The target is a lipoprotein from Burkholderia: MRIPVFCLMLFVSMSARAGSACDGLLGDYAPAAGKPATLRVEKVGGKIVLRGRDAGQWSAETAPTQEAELETDGPDKAPPGACVLEVPGGELIKMPIGSPYQVTSITGNSFTTKHSTTGVLLRRVQGFQVDGIELYRVARRGDSPSAAAR

The starting binder is a nanobody, numbered sequentially along its chain: QVQLQESGGGLEQAGDSLRLSCAASGLTGRYVAIGWFRQAPGKEREFVAYIIISTGSAYYTNSVKGRFTISRDNAKNTVYLQMNSLKPEDTAVYYCARFNLNPFSREEEIPYYWGQGTQVTVSS

This is the structural model for those sequences.
Amino acid sequence: MRIPVFCLMLFVSMSARAGSACDGLLGDYAPAAGKPATLRVEKVGGKIVLRGRDAGQWSAETAPTQEAELETDGPDKAPPGACVLEVPGGELIKMPIGSPYQVTSITGNSFTTKHSTTGVLLRRVQGFQVDGIELYRVARRGDSPSAAAR
Amino acid sequence: QVQLQESGGGLEQAGDSLRLSCAASGLTGRYVAIGWFRQAPGKEREFVAYIIISTGSAYYTNSVKGRFTISRDNAKNTVYLQMNSLKPEDTAVYYCARFNLNPFSREEEIPYYWGQGTQVTVSS
């Protein structure tokens, strides 16, 4: 079967691009189910960046990110498809739904194991508490910038 | 594999200084931390200080701030607890522990890996 070079290049580019596991974080997110998106993860110039939403508008300014190196074996081995994106104030984490993660009190020698329900966690790793919130992907509803202006 | 060995404990007088050492292996990883915990007779083990190995960021319980300093020597894979202005209330067995703040850690306790302990006794 012969596929046009342009179509084959598109399929090969999609399947031959060994994109970062953090490409799975691209999209819009809300801090709670059913709420409007407040965080946008997008690629600009080949780099993943963040935008916040303020007063109903996406910020013109972006925040930088850096993909963290993951453990490939041993007790800290990341699950398949996982990624950690360093962001201002913490980490944005992609993990399989159902993956365990911990909310930890270092000074209290205690932890609570949670299981991811969304596969996307925004967490803070500083001081005496390691905690986070799960983010909810907001599906694009076909809204364009002109449609959103109504 | 994680291995931890404390040293440097002893008998001191109030106001003296003492340095504890924790020789450690298995310190690779962005979120690996070494902490010092202590247990006085009849009391539960309590947090004293910890350091994130990759950044050098250090954190202290309030009762030791300004007196104790945690540090790392990367060349020796050793973490130190410098204890100045010792008080009788600092008398305890001191343990170093390695714990992991990696989001994918499967450790069932925090800290999971512990040293054997070193006795510090401070007389008035």
């Amino acid at each position: 079967m012969r596929i046009p070079v342009f179509c084959l290049m598109l399929f090969v580019s999609m399947s031959a691009r060994a994109g970062s596991a953090c490409d799975g974080l691209l999209g819009d997110y809300a801090p709670a189910a059913g709420k409007p998106a407040t965080l946008r993860v997008e690629k600009v110039g080949g780099k993943i960046v963040l935008r916040g939403r303020d007063a109903g508008q996406w910020s013109a300014e972006t925040a930088p990110t850096q993909e963290a190196e993951l453990e490939t074996d041993g007790p800290d081995k990341a699950p398949p498809g996982a990624c950690v994106l360093e962001v201002p104030g913490g980490e944005l984490i992609k993990m399989p739904i159902g993956s365990p993660y911990q909310v930890t009190s270092i000074t209290g020698n205690s932890f609570t194991t949670k299981h991811s329900t969304t596969g996307v966690l925004l967490r803070r790793v500083q001081g005496f508490q390691v905690d986070g919130i799960e983010l909810y992907r907001v599906a694009r509803r076909g809204d364009s910038p002109s449609a959103a202006a109504r | 594999q994680v291995q931890l060995q404390e040293s440097g404990g002893g008998l001191e007088q109030a106001g003296d200084s003492l340095r504890l050492s924790c020789a450690a292996s298995g310190l690779t990883g962005r979120y690996v931390a070494i902490g010092w915990f202590r247990q006085a007779p009849g009391k539960e083990r309590e947090f004293v200080a910890y350091i994130i190995i990759s950044t050098g960021s250090a954190y202290y319980t309030n009762s030791v701030k300004g007196r104790f300093t945690i540090s790392r020597d990367n060349a020796k894979n050793t973490v130190y607890l410098q204890m100045n202005s010792l008080k009788p209330e600092d008398t305890a067995v001191y343990y170093c522990a390695r714990f992991n703040l990696n989001p994918f850690s499967r450790e069932e306790e925090i800290p999971y890996y512990w040293g054997q302990g070193t006795q510090v006794t401070v007389s008035s």

All structures and effects described here are computed rather than measured, and real binding may differ.

## R30L+F99Y+E108D

The binder's Arg30, in CDR1, rests against target Ala68 and forms a salt bridge with Glu86. In CDR3, Phe99 touches target Ile106, while Glu108 has no steady partner. How does R30L+F99Y+E108D fare against the starting design, our first baseline?

It is predicted to fare worse. The variant cannot be placed reliably on the target, so its contacts are unknown. Losing the salt bridge may matter, but any of the mutations could be responsible.

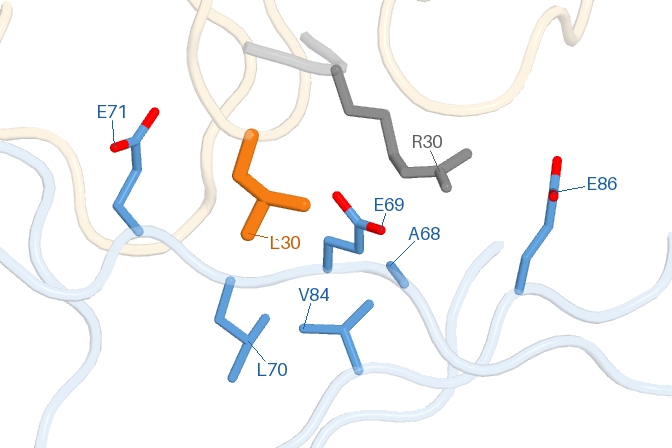
R30L is shown with the old side chain in gray, the new one in orange, and target residues including Ala68 and Glu86 in blue. Only one of the repeated predictions is pictured each time, with dashes for its possible hydrogen bonds; the text counts only contacts that most of the models share.

## F104N

Phe104 in CDR3 sits among target Ala78, Pro79, Ala82, Val84, Ile93 and Met95. Is there any binding penalty from F104N?

Yes, a penalty is predicted, and no dependable pose emerges. A small, polar amide is probably a poor substitute for an aromatic ring in this hydrophobic pocket.

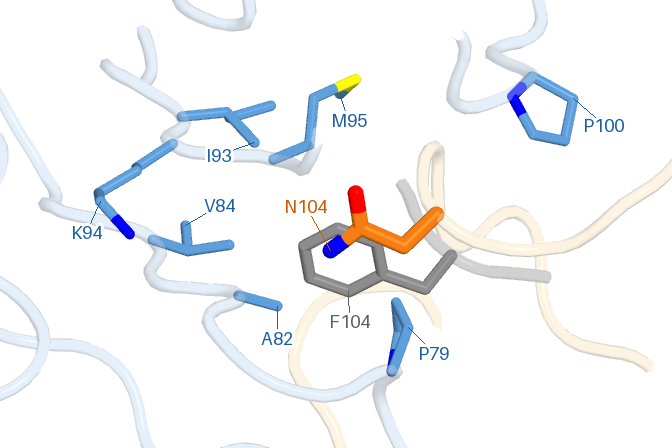
F104N is shown with target residues including Pro79, Val84, Ile93 and Met95.

## S54R

Ser54, in CDR2, makes no lasting contact with the target. What is your verdict on S54R: a help, a hindrance, or neither?

A help, by prediction, and this variant becomes the baseline. Arg54 forms a salt bridge with target Glu86. Binder Tyr59 and Ile110 also gain contact with target Gln126 and Gln102, respectively, although binder Arg106 loses its hydrogen bond to the target's Lys77 backbone. The long, positive side chain likely reaches an acidic surface that serine could not.

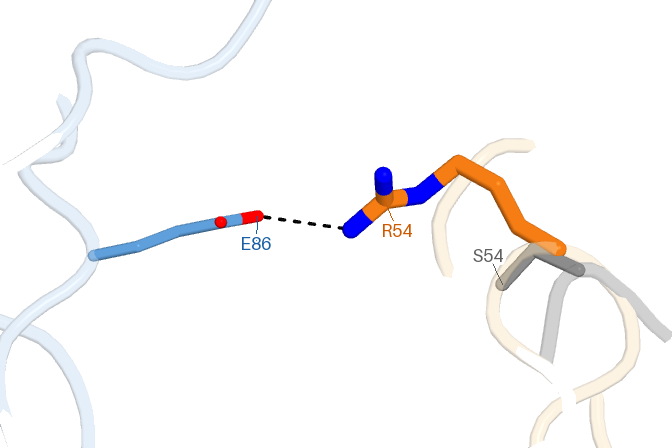
S54R is shown beside target Glu86.

## N100H

Asn100 in CDR3 hydrogen-bonds to target Asp76. Is it true that N100H would impair recognition of the target?

True, recognition is expected to suffer, so Asn100 stays. There is no trustworthy pose to inspect, but the bulkier histidine ring may fit poorly where the amide met Asp76.

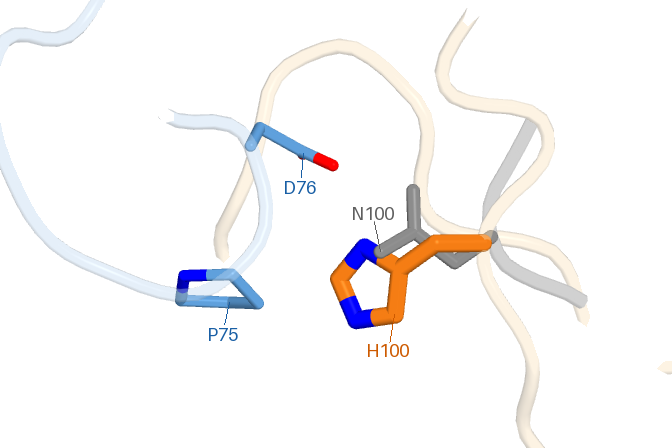
N100H is shown with target Pro75 and Asp76.

## Y31R+P111K

Tyr31 in CDR1 lies against target Glu91 and hydrogen-bonds to it, while Pro111 in CDR3 has no regular contact. How does Y31R+P111K compare with the baseline?

It is predicted to fare better, and both mutations are carried forward. In a shifted pose, Arg31 touches target Ala68 and forms salt bridges with Glu86 and Glu91. Its neighbor Arg30 moves from target Ala68 and Glu86 to Glu69 and Leu70. Lys111 finds no steady partner, so charge pairing by Arg31 is the likelier explanation, though neither mutation is tested alone.

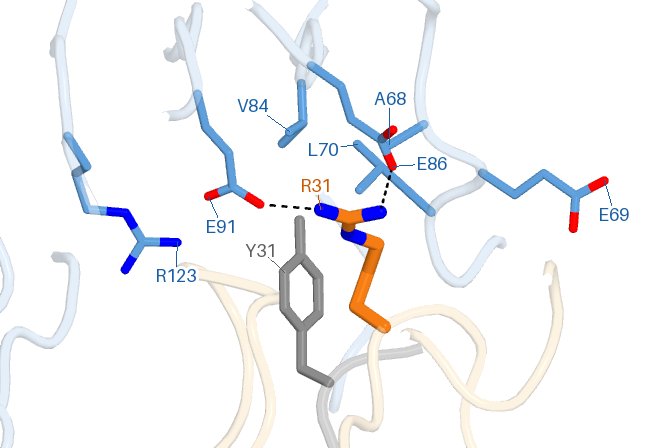
Y31R is shown with target residues including Ala68, Glu86 and Glu91.

## R31K+R106K

Binder Arg31 engages target Ala68, Glu86 and Glu91. Arg106, in CDR3, leans on target Pro75 and holds Asp76 through a salt bridge and a backbone hydrogen bond. Does R31K+R106K carry any binding penalty?

Yes, it carries a predicted penalty, and both arginines stay. The pose shifts, with Lys31 keeping the salt bridges but losing Ala68, and Lys106 making only a backbone hydrogen bond with Pro75. Since charge is conserved, arginine's reach and flat guanidinium group probably matter at one or both positions.

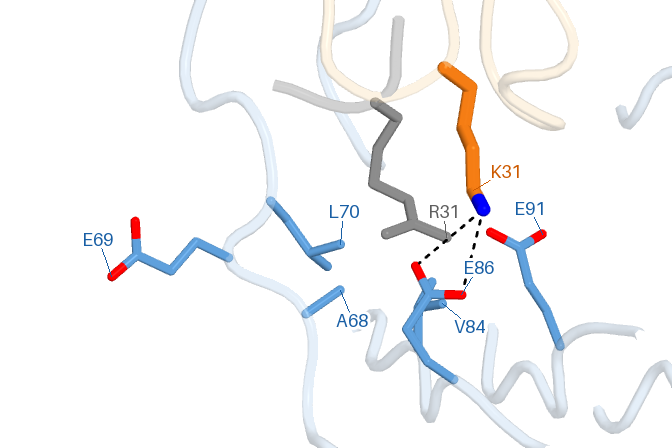
R31K is shown with target residues including Ala68, Glu86 and Glu91.

## Y59Q

Tyr59 in CDR2 now only grazes target Gly89. Would you call Y59Q a help, a hindrance, or neither?

A predicted help, and it joins the baseline. Gln59 settles against Gly89 and hydrogen-bonds to the target backbone at Val87 and Gly89, while binder Ser57 gains a hydrogen bond to target Glu86. A flexible amide seems to suit the exposed backbone of this glycine-rich loop better than a bulky ring does.

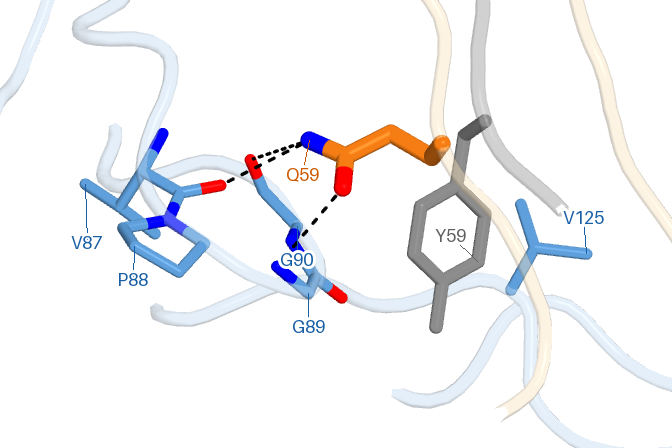
Y59Q is shown with target residues including Val87, Gly89 and Gly90.

## G29N+E107I

Gly29 in CDR1 brushes target Glu71, and Glu107 in CDR3 lies against target Phe111. Suppose someone claims that G29N+E107I would impair recognition. Is that true?

True, and the predicted loss is large, so neither is kept. Asn29 still hardly reaches Glu71, while Ile107 contacts target Gln102, Phe111 and Thr112. The pose shifts, breaking a salt bridge between binder Arg30 and target Glu71 and bringing binder Arg31 near the target's positive Arg123. That disturbance may outweigh the added packing.

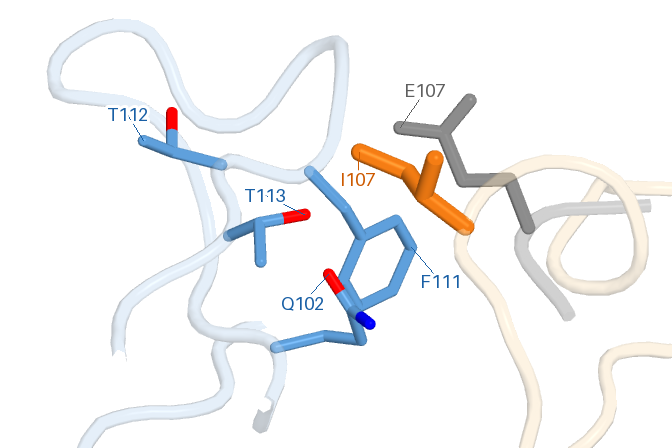
E107I is shown with target Gln102, Phe111, Thr112 and Thr113.

## E108I+E109N+Y112F

In CDR3, Glu108 lacks a steady partner and Glu109 sits near the target's similarly charged Asp76. Binder Tyr112 touches target Thr104 and Ile106 and has a backbone hydrogen bond with the target's Asn109. How does E108I+E109N+Y112F fare?

It fares better in the prediction and becomes the baseline. Ile108 meets target Pro100 and Gln102, the binder's new Asn109 also meets Gln102, and Phe112 lies against target Ile106 and Val130. Binder Arg106 loses its salt bridge to Asp76. Relief of charge repulsion and added hydrophobic packing may both contribute, but their shares cannot be separated.

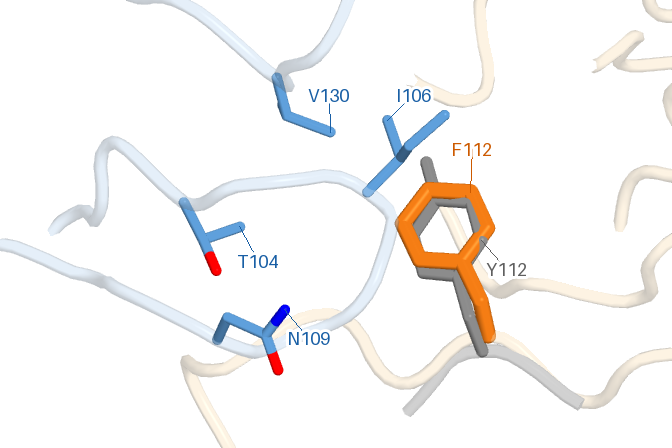
Y112F is shown with target Thr104, Ile106, Asn109 and Val130.

## Q59Y+P103Y

Binder Gln59 now hydrogen-bonds to the target backbone at Val87, Gly89 and Gly90, and Pro103 in CDR3 rests on target Val84 and Ile93. Any binding penalty from Q59Y+P103Y?

Yes, a large one is predicted, and the baseline stands. Tyr59 loses those bonds and only skims target Gly127. In the altered pose, Tyr103 contacts target Leu70, Val84 and Glu91, with a backbone hydrogen bond to Asp76. Undoing the earlier gain at position 59 probably hurts, and replacing proline may add to the cost.

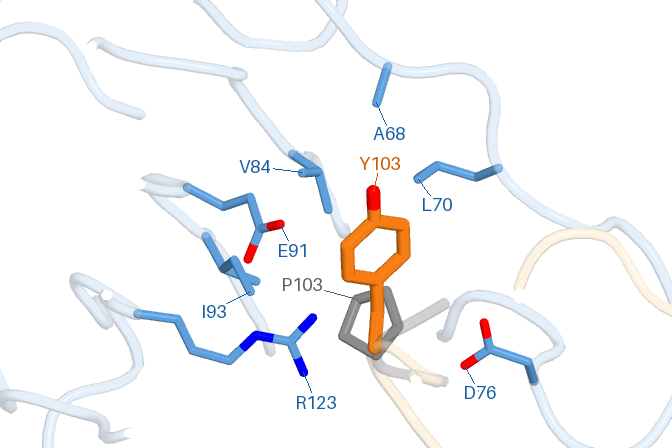
P103Y is shown with target residues including Leu70, Val84, Glu91 and Ile93.

## F112L

The binder's Phe112 covers target Ile106 and Val130. What is your verdict on F112L: help, hindrance, or neither?

A major hindrance, as computed, so Phe112 stays. Leu112 scarcely reaches Ile106 and loses Val130, and contacts slip elsewhere too. Hydrophobic character alone appears insufficient here, and the patch probably needs the breadth of a ring.

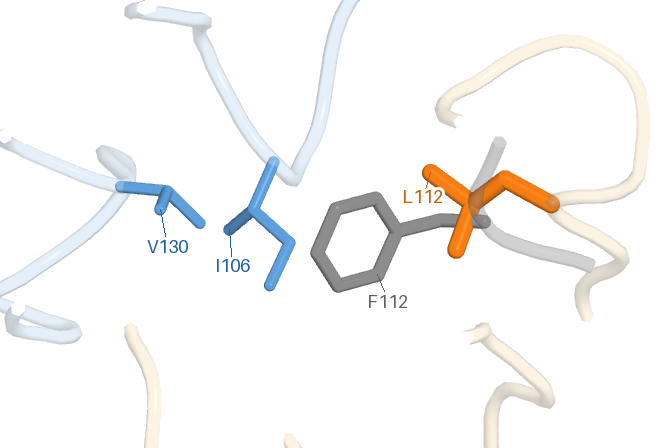
F112L is shown with target Ile106 and Val130.

## I108L+I110Q

In CDR3, Ile108 touches target Pro100 and Gln102, and Ile110 touches target Val130. Is it fair to say that I108L+I110Q would impair recognition?

Yes, recognition is predicted to weaken, and both isoleucines remain. Leu108 has no stable contact, and Gln110 leaves Val130 for a glancing approach to target Gln102 and Phe111. A new hydrogen bond from binder Asn109 to target Asp76 apparently does not repay the lost packing.

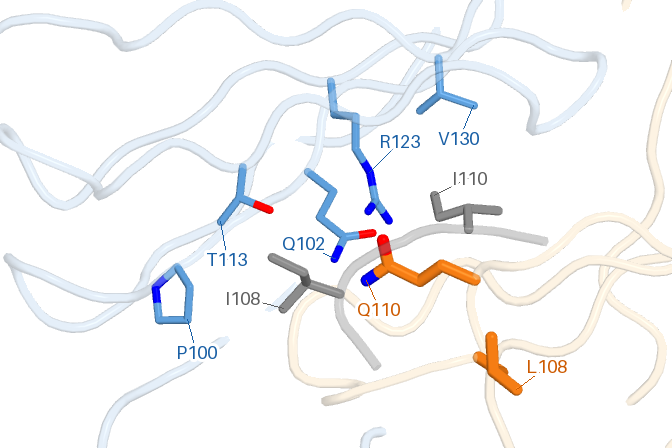
I108L+I110Q is shown with target residues including Pro100, Gln102 and Val130.

## F99M+P103V

Binder Phe99 now lightly touches target Val125, while Pro103 sits on target Val84 and Ile93. How does F99M+P103V fare against the baseline?

It is predicted to fare far worse and is set aside. Met99 makes no steady contact. Val103 meets target Ile93, Tyr101 and Arg123 and pairs its backbone with that of Gln102. The pose shifts, and the binder's framework residues Phe37 and Glu44 lose target Val125 and Phe128. Proline may be holding the loop in shape, although Phe99 could also provide support.

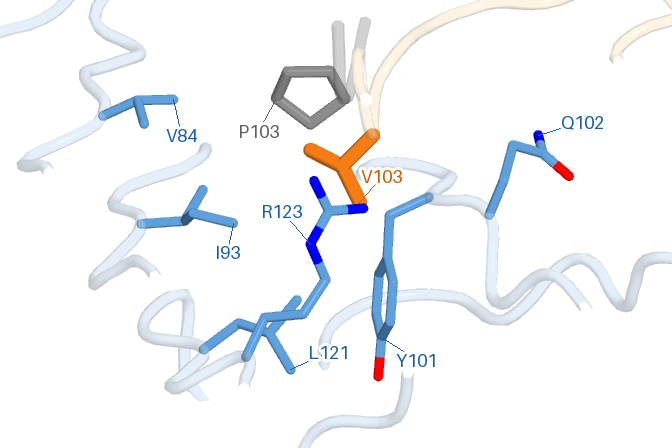
P103V is shown with target residues including Val84, Ile93, Tyr101 and Arg123.

## S57K

Ser57 in CDR2 hydrogen-bonds to target Glu86. Is there a binding penalty for S57K?

Yes, a heavy one is predicted, so serine stays. Lys57 does form a salt bridge with Glu86, but binder Arg31, Gln59 and Ile108 lose their respective contacts with target Leu70, Gly90 and Pro100. Another positive charge may compete with Arg31 for Glu86, though the contacts do not fully explain so large a drop.

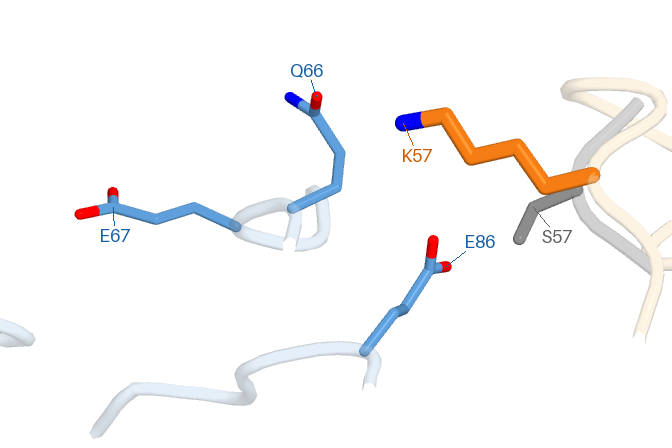
S57K is shown with target Gln66, Glu67 and Glu86.

## Y50F+L101V+N102D

Tyr50 in CDR2 contacts target Val125. In CDR3, the Leu101 backbone hydrogen-bonds to target Arg123, and Asn102 bonds to the backbone of target Asp76. Is Y50F+L101V+N102D a help, a hindrance, or neither?

A severe hindrance, by prediction, and none is kept. No reliable arrangement of the complex emerges. Placing a negative charge beside Asp76 is a plausible cause, but the other mutations may share the blame.

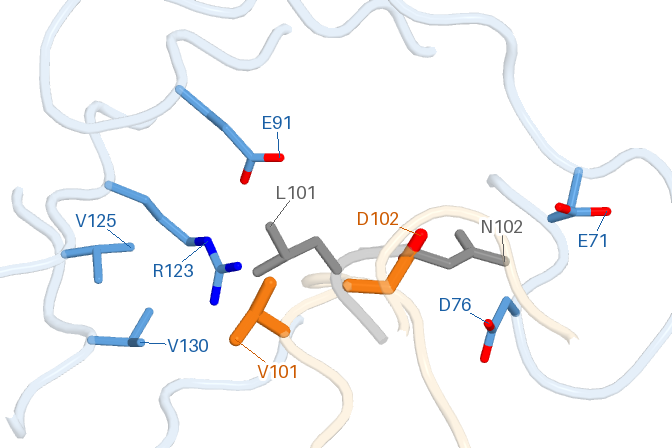
L101V+N102D is shown with target residues including Asp76, Glu91 and Arg123.

## I52Y+P103I

Ile52 in CDR2 just reaches target Glu86, and binder Pro103 lies against target Val84 and Ile93. Would it be true to say that I52Y+P103I impairs recognition?

True, the modelled impairment is large, and the baseline holds. Tyr52 has no consistent partner, Ile103 touches target Ile93 and Arg123, and binder Arg31 loses target Ala68 and Leu70. Once again, replacing Pro103 accompanies a shifted pose. This suggests that its rigidity matters, although each replacement comes with another mutation.

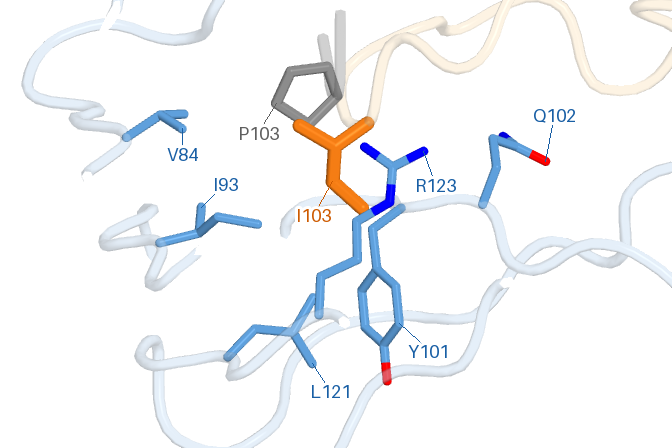
P103I is shown with target residues including Val84, Ile93 and Arg123.

## L101I

Binder Leu101 engages target Arg123 through a backbone hydrogen bond. Does L101I cost anything in binding?

Yes, a penalty is expected, so leucine stays. Ile101 keeps the bond and adds contact with target Glu91. Binder Phe104 gains target Ile93, while binder Phe47 loses target Gln126. These contacts offer no clear explanation, though branching next to the backbone may strain the loop.

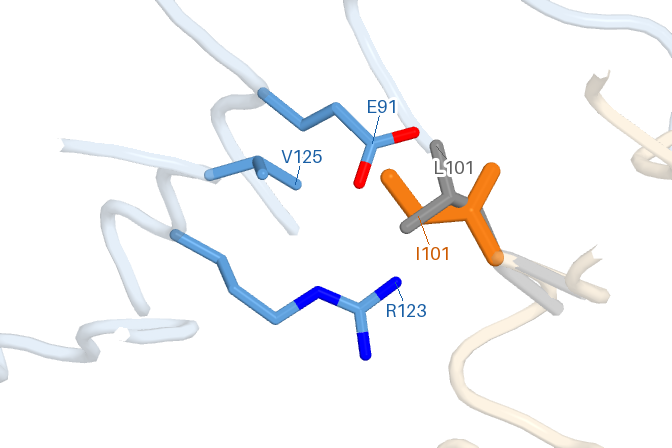
L101I is shown with target Glu91, Arg123 and Val125.

## S57W

Binder Ser57 offers a small hydroxyl group to target Glu86. What would you call S57W: a help, a hindrance, or neither?

Neither, really: predicted binding is about the same, and the baseline is retained. Trp57 spreads over target Thr65, Gln66, Glu86 and Val87, perhaps making up for the lost hydrogen bond. Since so large a ring fits, size alone is unlikely to explain the lysine result.

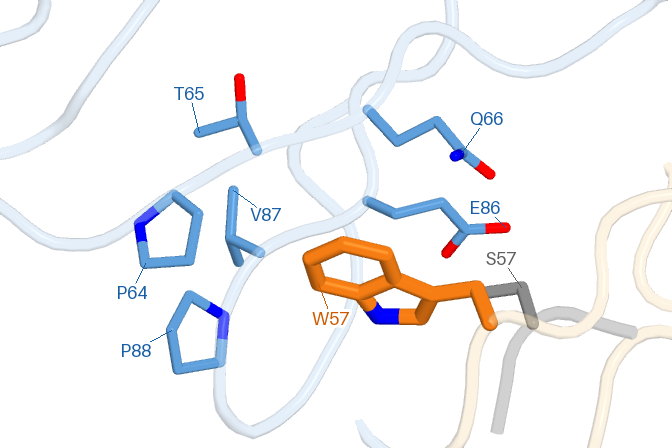
S57W is shown with target residues including Thr65, Gln66, Glu86 and Val87.

## What the target wants

The best design carries Y31R+S54R+Y59Q+E108I+E109N+P111K+Y112F and is predicted to bind far better than the start, with a confidently modelled interface: QVQLQESGGGLEQAGDSLRLSCAASGLTGRRVAIGWFRQAPGKEREFVAYIIIRTGSAQYTNSVKGRFTISRDNAKNTVYLQMNSLKPEDTAVYYCARFNLNPFSREINIKFYWGQGTQVTVSS

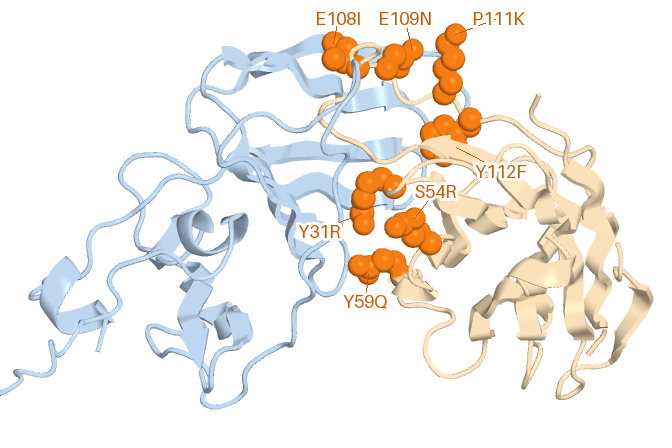
The final complex is shown with the target in pale blue, the binder in pale orange, and side chains that differ from the start as orange spheres.

The predictions favor arginines at binder positions 30, 31 and 54, facing the target's acidic patch. In the final complex, Arg30 pairs with Glu71, Arg31 with Glu86 and Glu91, and Arg54 with Glu69. Nearby, they favor glutamine at 59 to hydrogen-bond with the backbone of the target's glycine-rich loop.

In CDR3, they favor hydrophobic side chains of particular shapes: Pro103 on target Val84 and Ile93, Phe104 in the pocket around target Pro79 and Met95, and Phe112 on target Ile106 and Val130. Isoleucines at 108 and 110 extend this packing, though the evidence for them, as for Pro103, comes from combined mutations. The binder's framework adds Phe37, Phe47 and Trp114 around target Ile106 and Val125.

The predictions argue against giving up the rings at binder positions 104 and 112, and against lysine at 57, histidine at 100 or isoleucine at 101. More tentatively, they disfavor replacing Pro103 or placing acidic side chains near target Asp76. A new local contact seems worth little when the rest of the interface loosens to accommodate it.